The starting design is a 93-residue minibinder that lays its strands and neighboring loops against phosphopantetheine adenylyltransferase from Eubacteriales. Every structure and binding effect described here comes from computation, not from experiment.

Target sequence: MKACIYPGSFDPITKGHMDIIGRARNLFPKVFVGVLNNPAKRNLFSVDKRIEMIRRAAAGMDGVEVVAFDGLLVELMKKLDCRIIIRGLRTGTDLELEQQLSVINGKLLPGAETVALLSKPETYFISSSAVRELIEFRADISDYVPKEVADMINGGNAK

Starting binder: GKEEVEEEIKDVFDDIDDVAVDVQISKVFPDVILVQINILDDDDPDALPQAHLIEFPGLPPVVIQIDLSLYDEDKFEKVIELLEKYAEELKSQ

The predicted pose of the binder on its target:
Amino acid sequence: MKACIYPGSFDPITKGHMDIIGRARNLFPKVFVGVLNNPAKRNLFSVDKRIEMIRRAAAGMDGVEVVAFDGLLVELMKKLDCRIIIRGLRTGTDLELEQQLSVINGKLLPGAETVALLSKPETYFISSSAVRELIEFRADISDYVPKEVADMINGGNAK
Amino acid sequence: GKEEVEEEIKDVFDDIDDVAVDVQISKVFPDVILVQINILDDDDPDALPQAHLIEFPGLPPVVIQIDLSLYDEDKFEKVIELLEKYAEELKSQ
Repeated sequence: MKACIYPGSFDPITKGHMDIIGRARNLFPKVFVGVLNNPAKRNLFSVDKRIEMIRRAAAGMDGVEVVAFDGLLVELMKKLDCRIIIRGLRTGTDLELEQQLSVINGKLLPGAETVALLSKPETYFISSSAVRELIEFRADISDYVPKEVADMINGGNAK
Repeated sequence: GKEEVEEEIKDVFDDIDDVAVDVQISKVFPDVILVQINILDDDDPDALPQAHLIEFPGLPPVVIQIDLSLYDEDKFEKVIELLEKYAEELKSQ
């Protein structure tokens, strides 16, 4: 069964990310959502909470599996026997950096390919960093994240 | 060992005010030296790094990932020089 992986920090998952996951699922019967755990970075949400947010947002979608990783993406890809990387592109600067990573990943894991999906106009401006800023100011995030995710953030966990 | 190399690379970035820099050198898949240079406690975990693959004679491939806001051509050249200088230590771990 052909699979792809969509890696990111997802801190938190946004409507932009969910758009990419859904489009990847239209192209591949299996989508791994790879949640990066980098302890050198200050995430707003723990890796476990980020995983739970994605699982809730994707609960109605078959063929989506959430996994955590640290270190190199290609290590996870070999473990999963996956050779297709999905990335979303929002800006021209993203393209240049993504090309660098794609070349490196292809050299490290033969057969690895990166498939870039262009952001749609309605999600173009949504970034996790913008959402984190709104959360810090206690602003309304409902336009930017899935409802299930907003409910987790605004009302706390299923207390 | 590698901890000494990590500290020397970290020192390349000492002139940046109000920033703590973390340097990690590891041997990863399948035989790659990964050098990660990060702003410690940075609150933008979505930012893509500046990434480079360097091939030194007699070493496995070296992947250097630098947080984009730390990247500077002169500093990068100093990192390369340090990795060359300590190549034998990095080989032996």

The binder's Leu48, Ala51, Leu53, Val63 and Leu68 cover a helical stretch of the target that includes Leu97, Leu101 and Ile104. Binder Val28, Phe29 and Leu34 sit around target Leu72, Val74 and Glu75, while several loop aspartates pair with target Lys41, Arg42 and Arg132.

## Variant 1: Ala51→Arg

With Ala51→Arg, predicted affinity decreases sharply. The original strand alanine rests against target Leu101, and the arginine variant cannot be placed reliably on the target. A long, charged side chain probably fits poorly in this close hydrophobic contact.

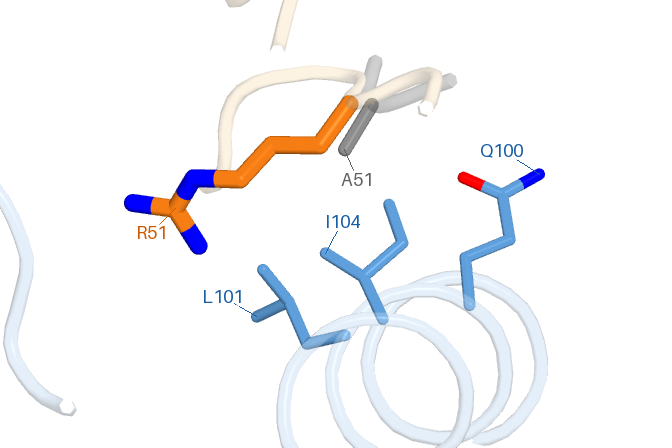
Ala51→Arg, with the old side chain in gray, the new one in orange, and target Gln100, Leu101 and Ile104 in blue. These views use one predicted model apiece and draw its polar contacts as dashes; a bond that most other predictions lack is treated as absent in the text.

## Variant 2: Gln24→Lys

Gln24→Lys leaves predicted affinity essentially unchanged. Neither side chain holds a lasting contact with the target from this first-strand position. Elsewhere, binder Asp43 gains a salt bridge to target Arg42 as binder Asp41 stops packing against it. The mutation is not kept.

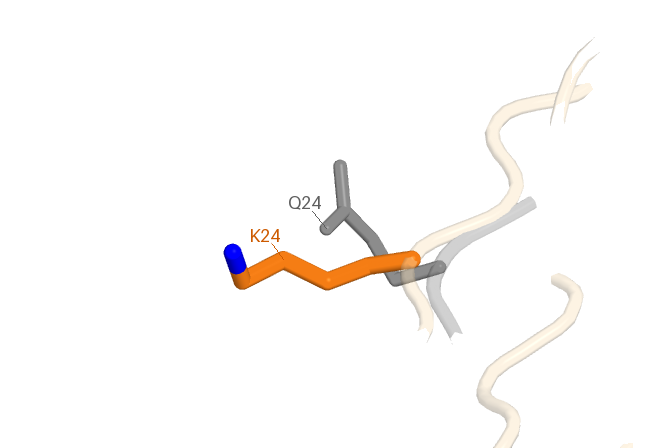
Gln24→Lys, with no target residue near enough to draw.

## Variant 3: Pro45→Glu

Predicted affinity decreases with Pro45→Glu. The loop proline nestles against target Ser9 and Arg132, with a backbone hydrogen bond to Ser9. Glutamate keeps none of this, and binder Asp44 also loses its salt bridge to Arg132. Proline's rigid ring may hold the loop in a useful shape.

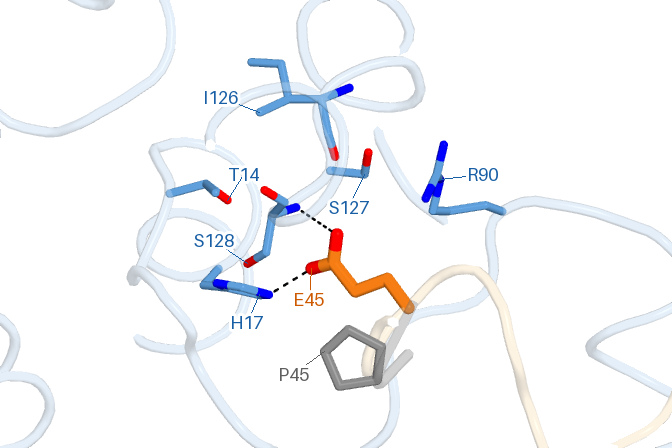
Pro45→Glu, with the old binder laid onto the new pose near target His17, Arg90, Ser127 and Ser128.

## Variant 4: Asp46→Glu/Asp67→Asn

The pair Asp46→Glu/Asp67→Asn brings a large decrease in predicted affinity. Beforehand, these loop aspartates form salt bridges to target Arg132 and Lys41, respectively; afterward, no dependable binding arrangement emerges. One mutation lengthens a side chain and the other removes a charge, and either or both could be responsible.

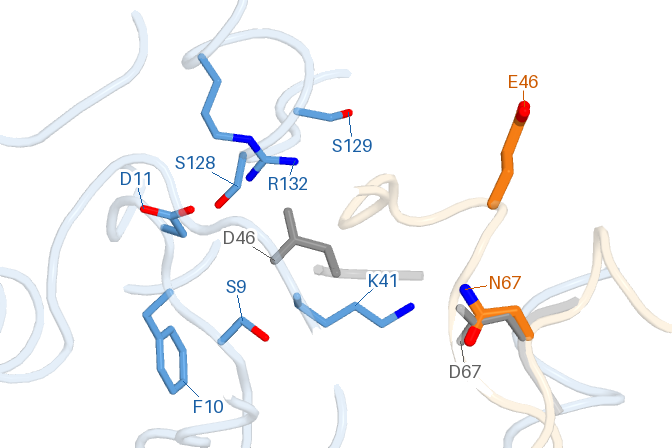
Asp46→Glu/Asp67→Asn laid onto the earlier pose, with target residues including Ser9, Lys41 and Arg132.

## Variant 5: Gln50→Arg

Gln50→Arg increases predicted affinity, making this the best design so far. On the third strand, glutamine only grazes target Leu97 and Gln100, whereas arginine packs against Leu97, plausibly through its hydrocarbon stem. Binder Leu34 and Leu48 also gain packing, although some other contacts lapse, so the benefit may not be purely local. Arg50 is carried forward.

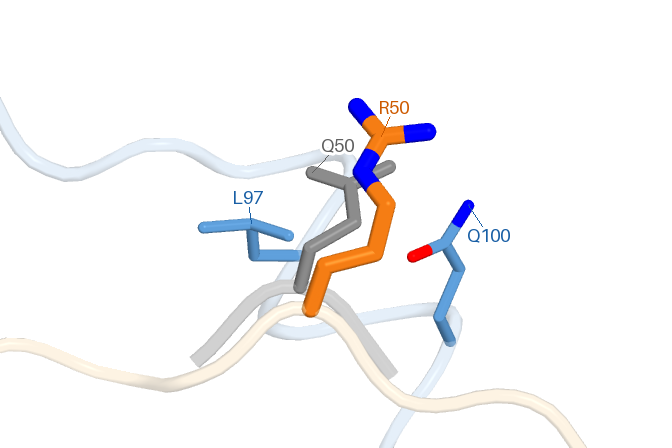
Gln50→Arg beside target Leu97 and Gln100.

## Variant 6: Leu48→Tyr

Adding Leu48→Tyr decreases predicted affinity. The loop leucine fits against target Leu97, Glu98 and Leu101, but tyrosine merely brushes target Arg87, and the binder shifts. The larger, polar-tipped ring seems unable to take leucine's place against the helix.

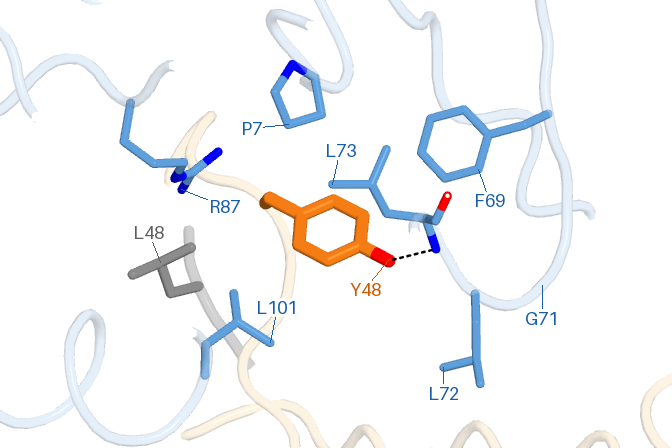
Leu48→Tyr, with the old binder laid onto the new pose near target Leu72, Arg87 and Leu101.

## Variant 7: Leu40→Trp/Asp42→Gln

Predicted affinity decreases steeply for Leu40→Trp/Asp42→Gln. In this binder loop, Leu40 has only marginal contact with target Ala40, while Asp42 makes a salt bridge to target Lys41 and a backbone hydrogen bond to target Arg42. The variant has no trustworthy pose, and the effects of added bulk and lost charge cannot be separated.

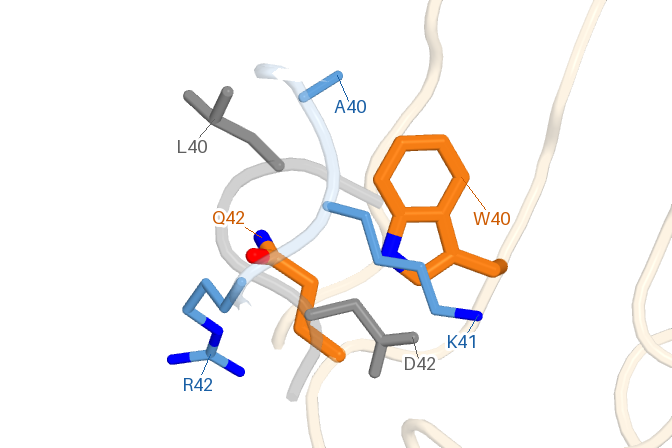
Leu40→Trp/Asp42→Gln next to target Ala40, Lys41 and Arg42.

## Variant 8: Val28→Ile

Val28→Ile gives a decrease in predicted affinity. Both side chains reach target Leu72 from their loop, but binder Val32 loses its contact with Leu72, and binder Arg50 comes off target Leu97. The extra carbon may alter how the binder settles, though the local contact alone does not explain the result.

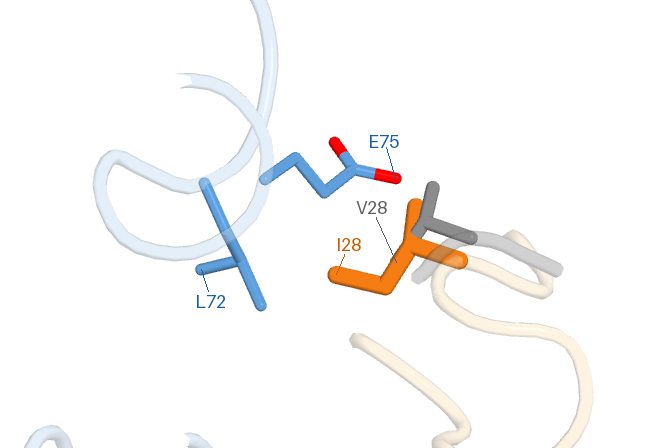
Val28→Ile near target Leu72 and Glu75.

## Variant 9: Asp22→Tyr/Ile39→Asp

Together, Asp22→Tyr/Ile39→Asp increase predicted affinity, and both join Arg50 in the best design so far. On the first strand, Asp22 hardly reaches target Ala40, whereas tyrosine lies against target Pro39, a common pairing of rings. Binder position 39, on the second strand, stays peripheral before and after.

Binder Ala20 also gains packing with target Ala40, and binder Ser26 a hydrogen bond to target Glu75, while some packing on target Leu72 disappears. Tyrosine offers a tempting explanation, but neither mutation is tested alone.

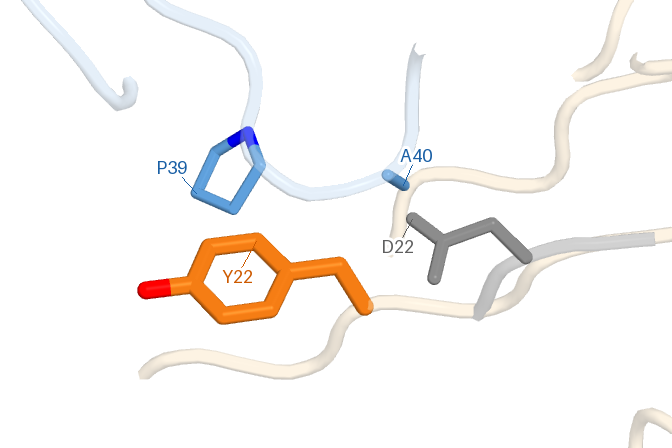
Asp22→Tyr, with the old binder laid onto the new pose beside target Pro39 and Ala40.

## Variant 10: Val32→Ala

Predicted affinity decreases after Val32→Ala. This second-strand valine lightly touches target Leu72 and Leu108, and alanine makes no persistent contact. Valine may supply useful hydrophobic cover, or support the sheet, since it favors strands more than alanine does.

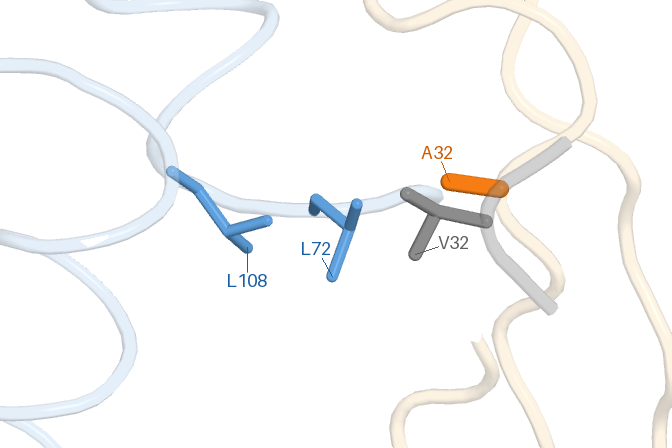
Val32→Ala with target Leu72 and Leu108.

## Variant 11: Ala51→Ile

Ala51→Ile decreases predicted affinity. Isoleucine touches target Gln100, Leu101 and Ile104, extending alanine's packing, but the backbone hydrogen bond to Gln100 is gone. Contacts shift elsewhere too, with binder Val63 leaving target Leu72. Taken with the arginine result, this suggests that a small residue here lets the strand approach the helix closely.

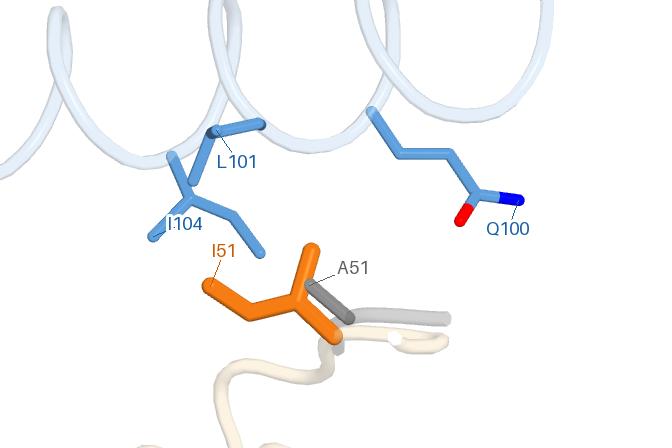
Ala51→Ile facing target Gln100, Leu101 and Ile104.

## Variant 12: Phe29→Leu

The result of Phe29→Leu is a decrease in predicted affinity. The loop phenylalanine spans target Val74, Glu75, Lys78, Leu108 and Leu109. Leucine keeps only Val74 and Glu75, adding a backbone hydrogen bond to the latter. That bond apparently does not make up for the ring's reach.

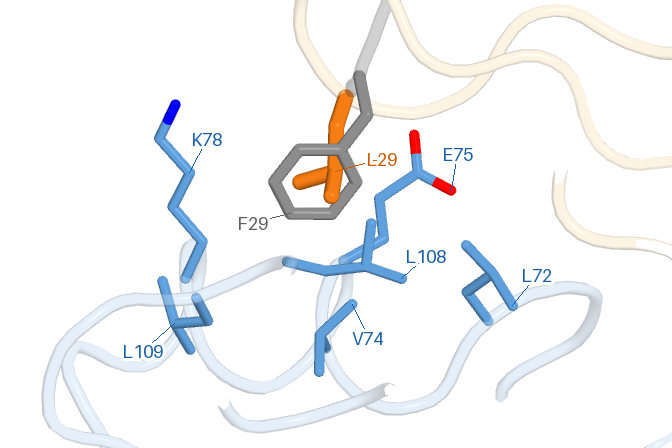
Phe29→Leu among target Leu72, Val74, Glu75, Lys78, Leu108 and Leu109.

## Variant 13: Asn38→Ser

Predicted affinity holds about level with Asn38→Ser. The binder's second-strand asparagine hydrogen-bonds to the target's own Asn38, while serine bonds to the backbone of target Ala40. Both pack against target Ala40 and Lys41, so this looks like an even trade. The binder keeps its asparagine.

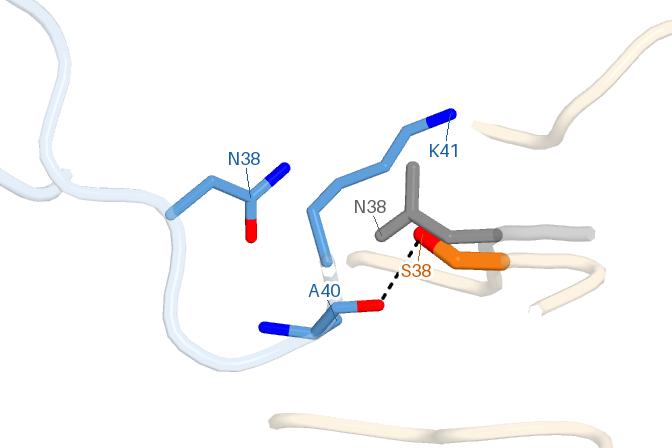
Binder Asn38→Ser beside target Asn38, Ala40 and Lys41.

## Variant 14: Asp67→Trp

Asp67→Trp greatly decreases predicted affinity. It removes the loop carboxylate that pairs with target Lys41, and the binder's placement becomes uncertain. Both variants that replace Asp67 fare badly, which points toward the charge mattering, although tryptophan's bulk could contribute here.

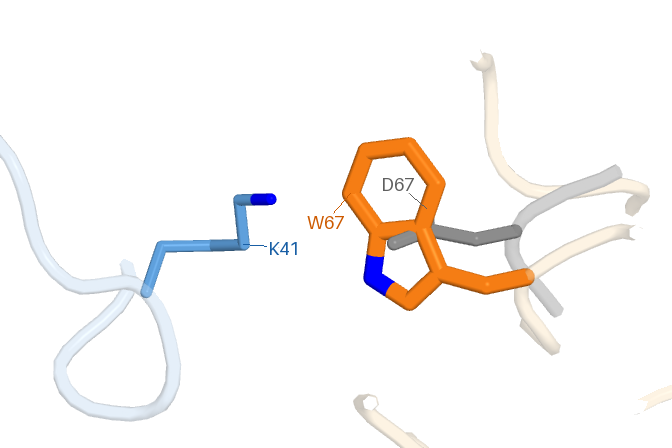
Asp67→Trp near target Lys41.

## Variant 15: Gln24→Lys

Gln24→Lys, now made alongside Tyr22, Asp39 and Arg50, increases predicted affinity and is kept. In this background glutamine skims target Gly71 and Glu75, while lysine forms a salt bridge with target Asp70 and a hydrogen bond to its backbone. Binder Ser26 and Val32 gain packing against target Leu72, and binder Phe29 leaves target Val74 and Glu75.

The same mutation is neutral in variant 2. The intervening mutations have probably positioned the strand so that lysine can reach its partner.

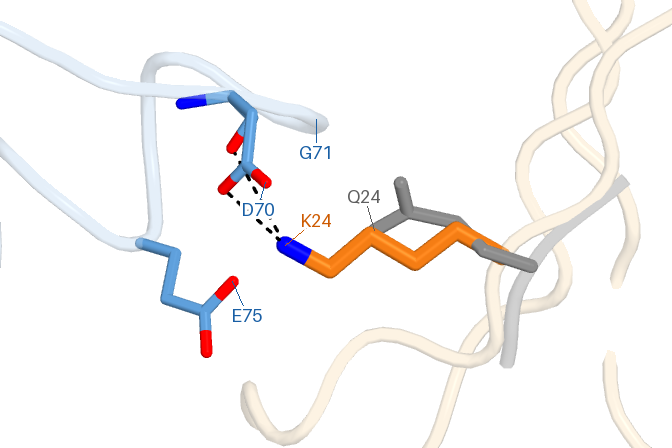
Gln24→Lys with target Asp70, Gly71 and Glu75.

## The resulting design

The best design overall is variant 15, carrying Asp22→Tyr/Gln24→Lys/Ile39→Asp/Gln50→Arg. Its predicted affinity is far higher than that of the start, and its interface is modelled with confidence.

Final binder: GKEEVEEEIKDVFDDIDDVAVYVKISKVFPDVILVQINDLDDDDPDALPRAHLIEFPGLPPVVIQIDLSLYDEDKFEKVIELLEKYAEELKSQ

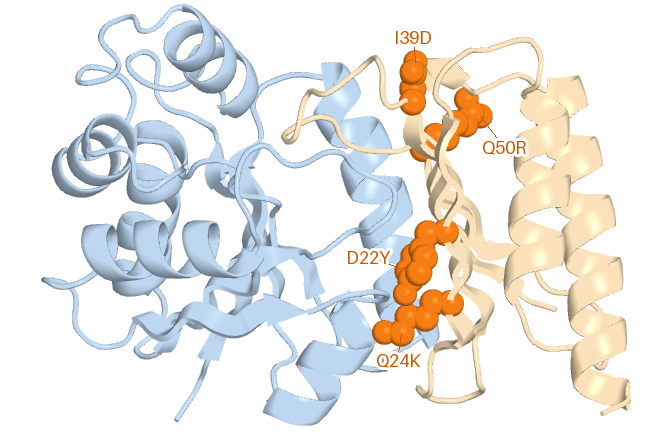
The whole final complex, with the target in pale blue, the binder in pale orange and side chains that differ from the start as orange spheres.

## What this target wants from a binder

Along the target's Leu97, Leu101 and Ile104, the predictions favor close hydrophobic packing, with leucine at binder position 48, a small alanine at 51 and support from Leu53, Val63 and Leu68. Arginine is preferred to glutamine at 50, although its Leu97 contact does not persist in the final model. Near target Leu72 and Glu75, they favor valines at 28 and 32. Phenylalanine beats leucine at 29 where tested, but its contacts also fade by the end.

Around that packing, the predictions favor complementary charges: binder Lys24 for target Asp70, and binder Asp67, Asp18 and Asp43 for target Lys41, Arg42 and Arg132, respectively. They also favor binder Pro45 against target Ser9 and Arg132, and the Tyr22/Asp39 combination, with the tyrosine on target Pro39. Binder position 38 accepts either asparagine or serine.

The changes to avoid, on these predictions, are extra bulk at binder positions 28, 48 and 51, smaller side chains at 29 and 32, and replacement of Pro45 or Asp67. Changing Leu40 and Asp42 together to tryptophan and glutamine is also strongly disfavored.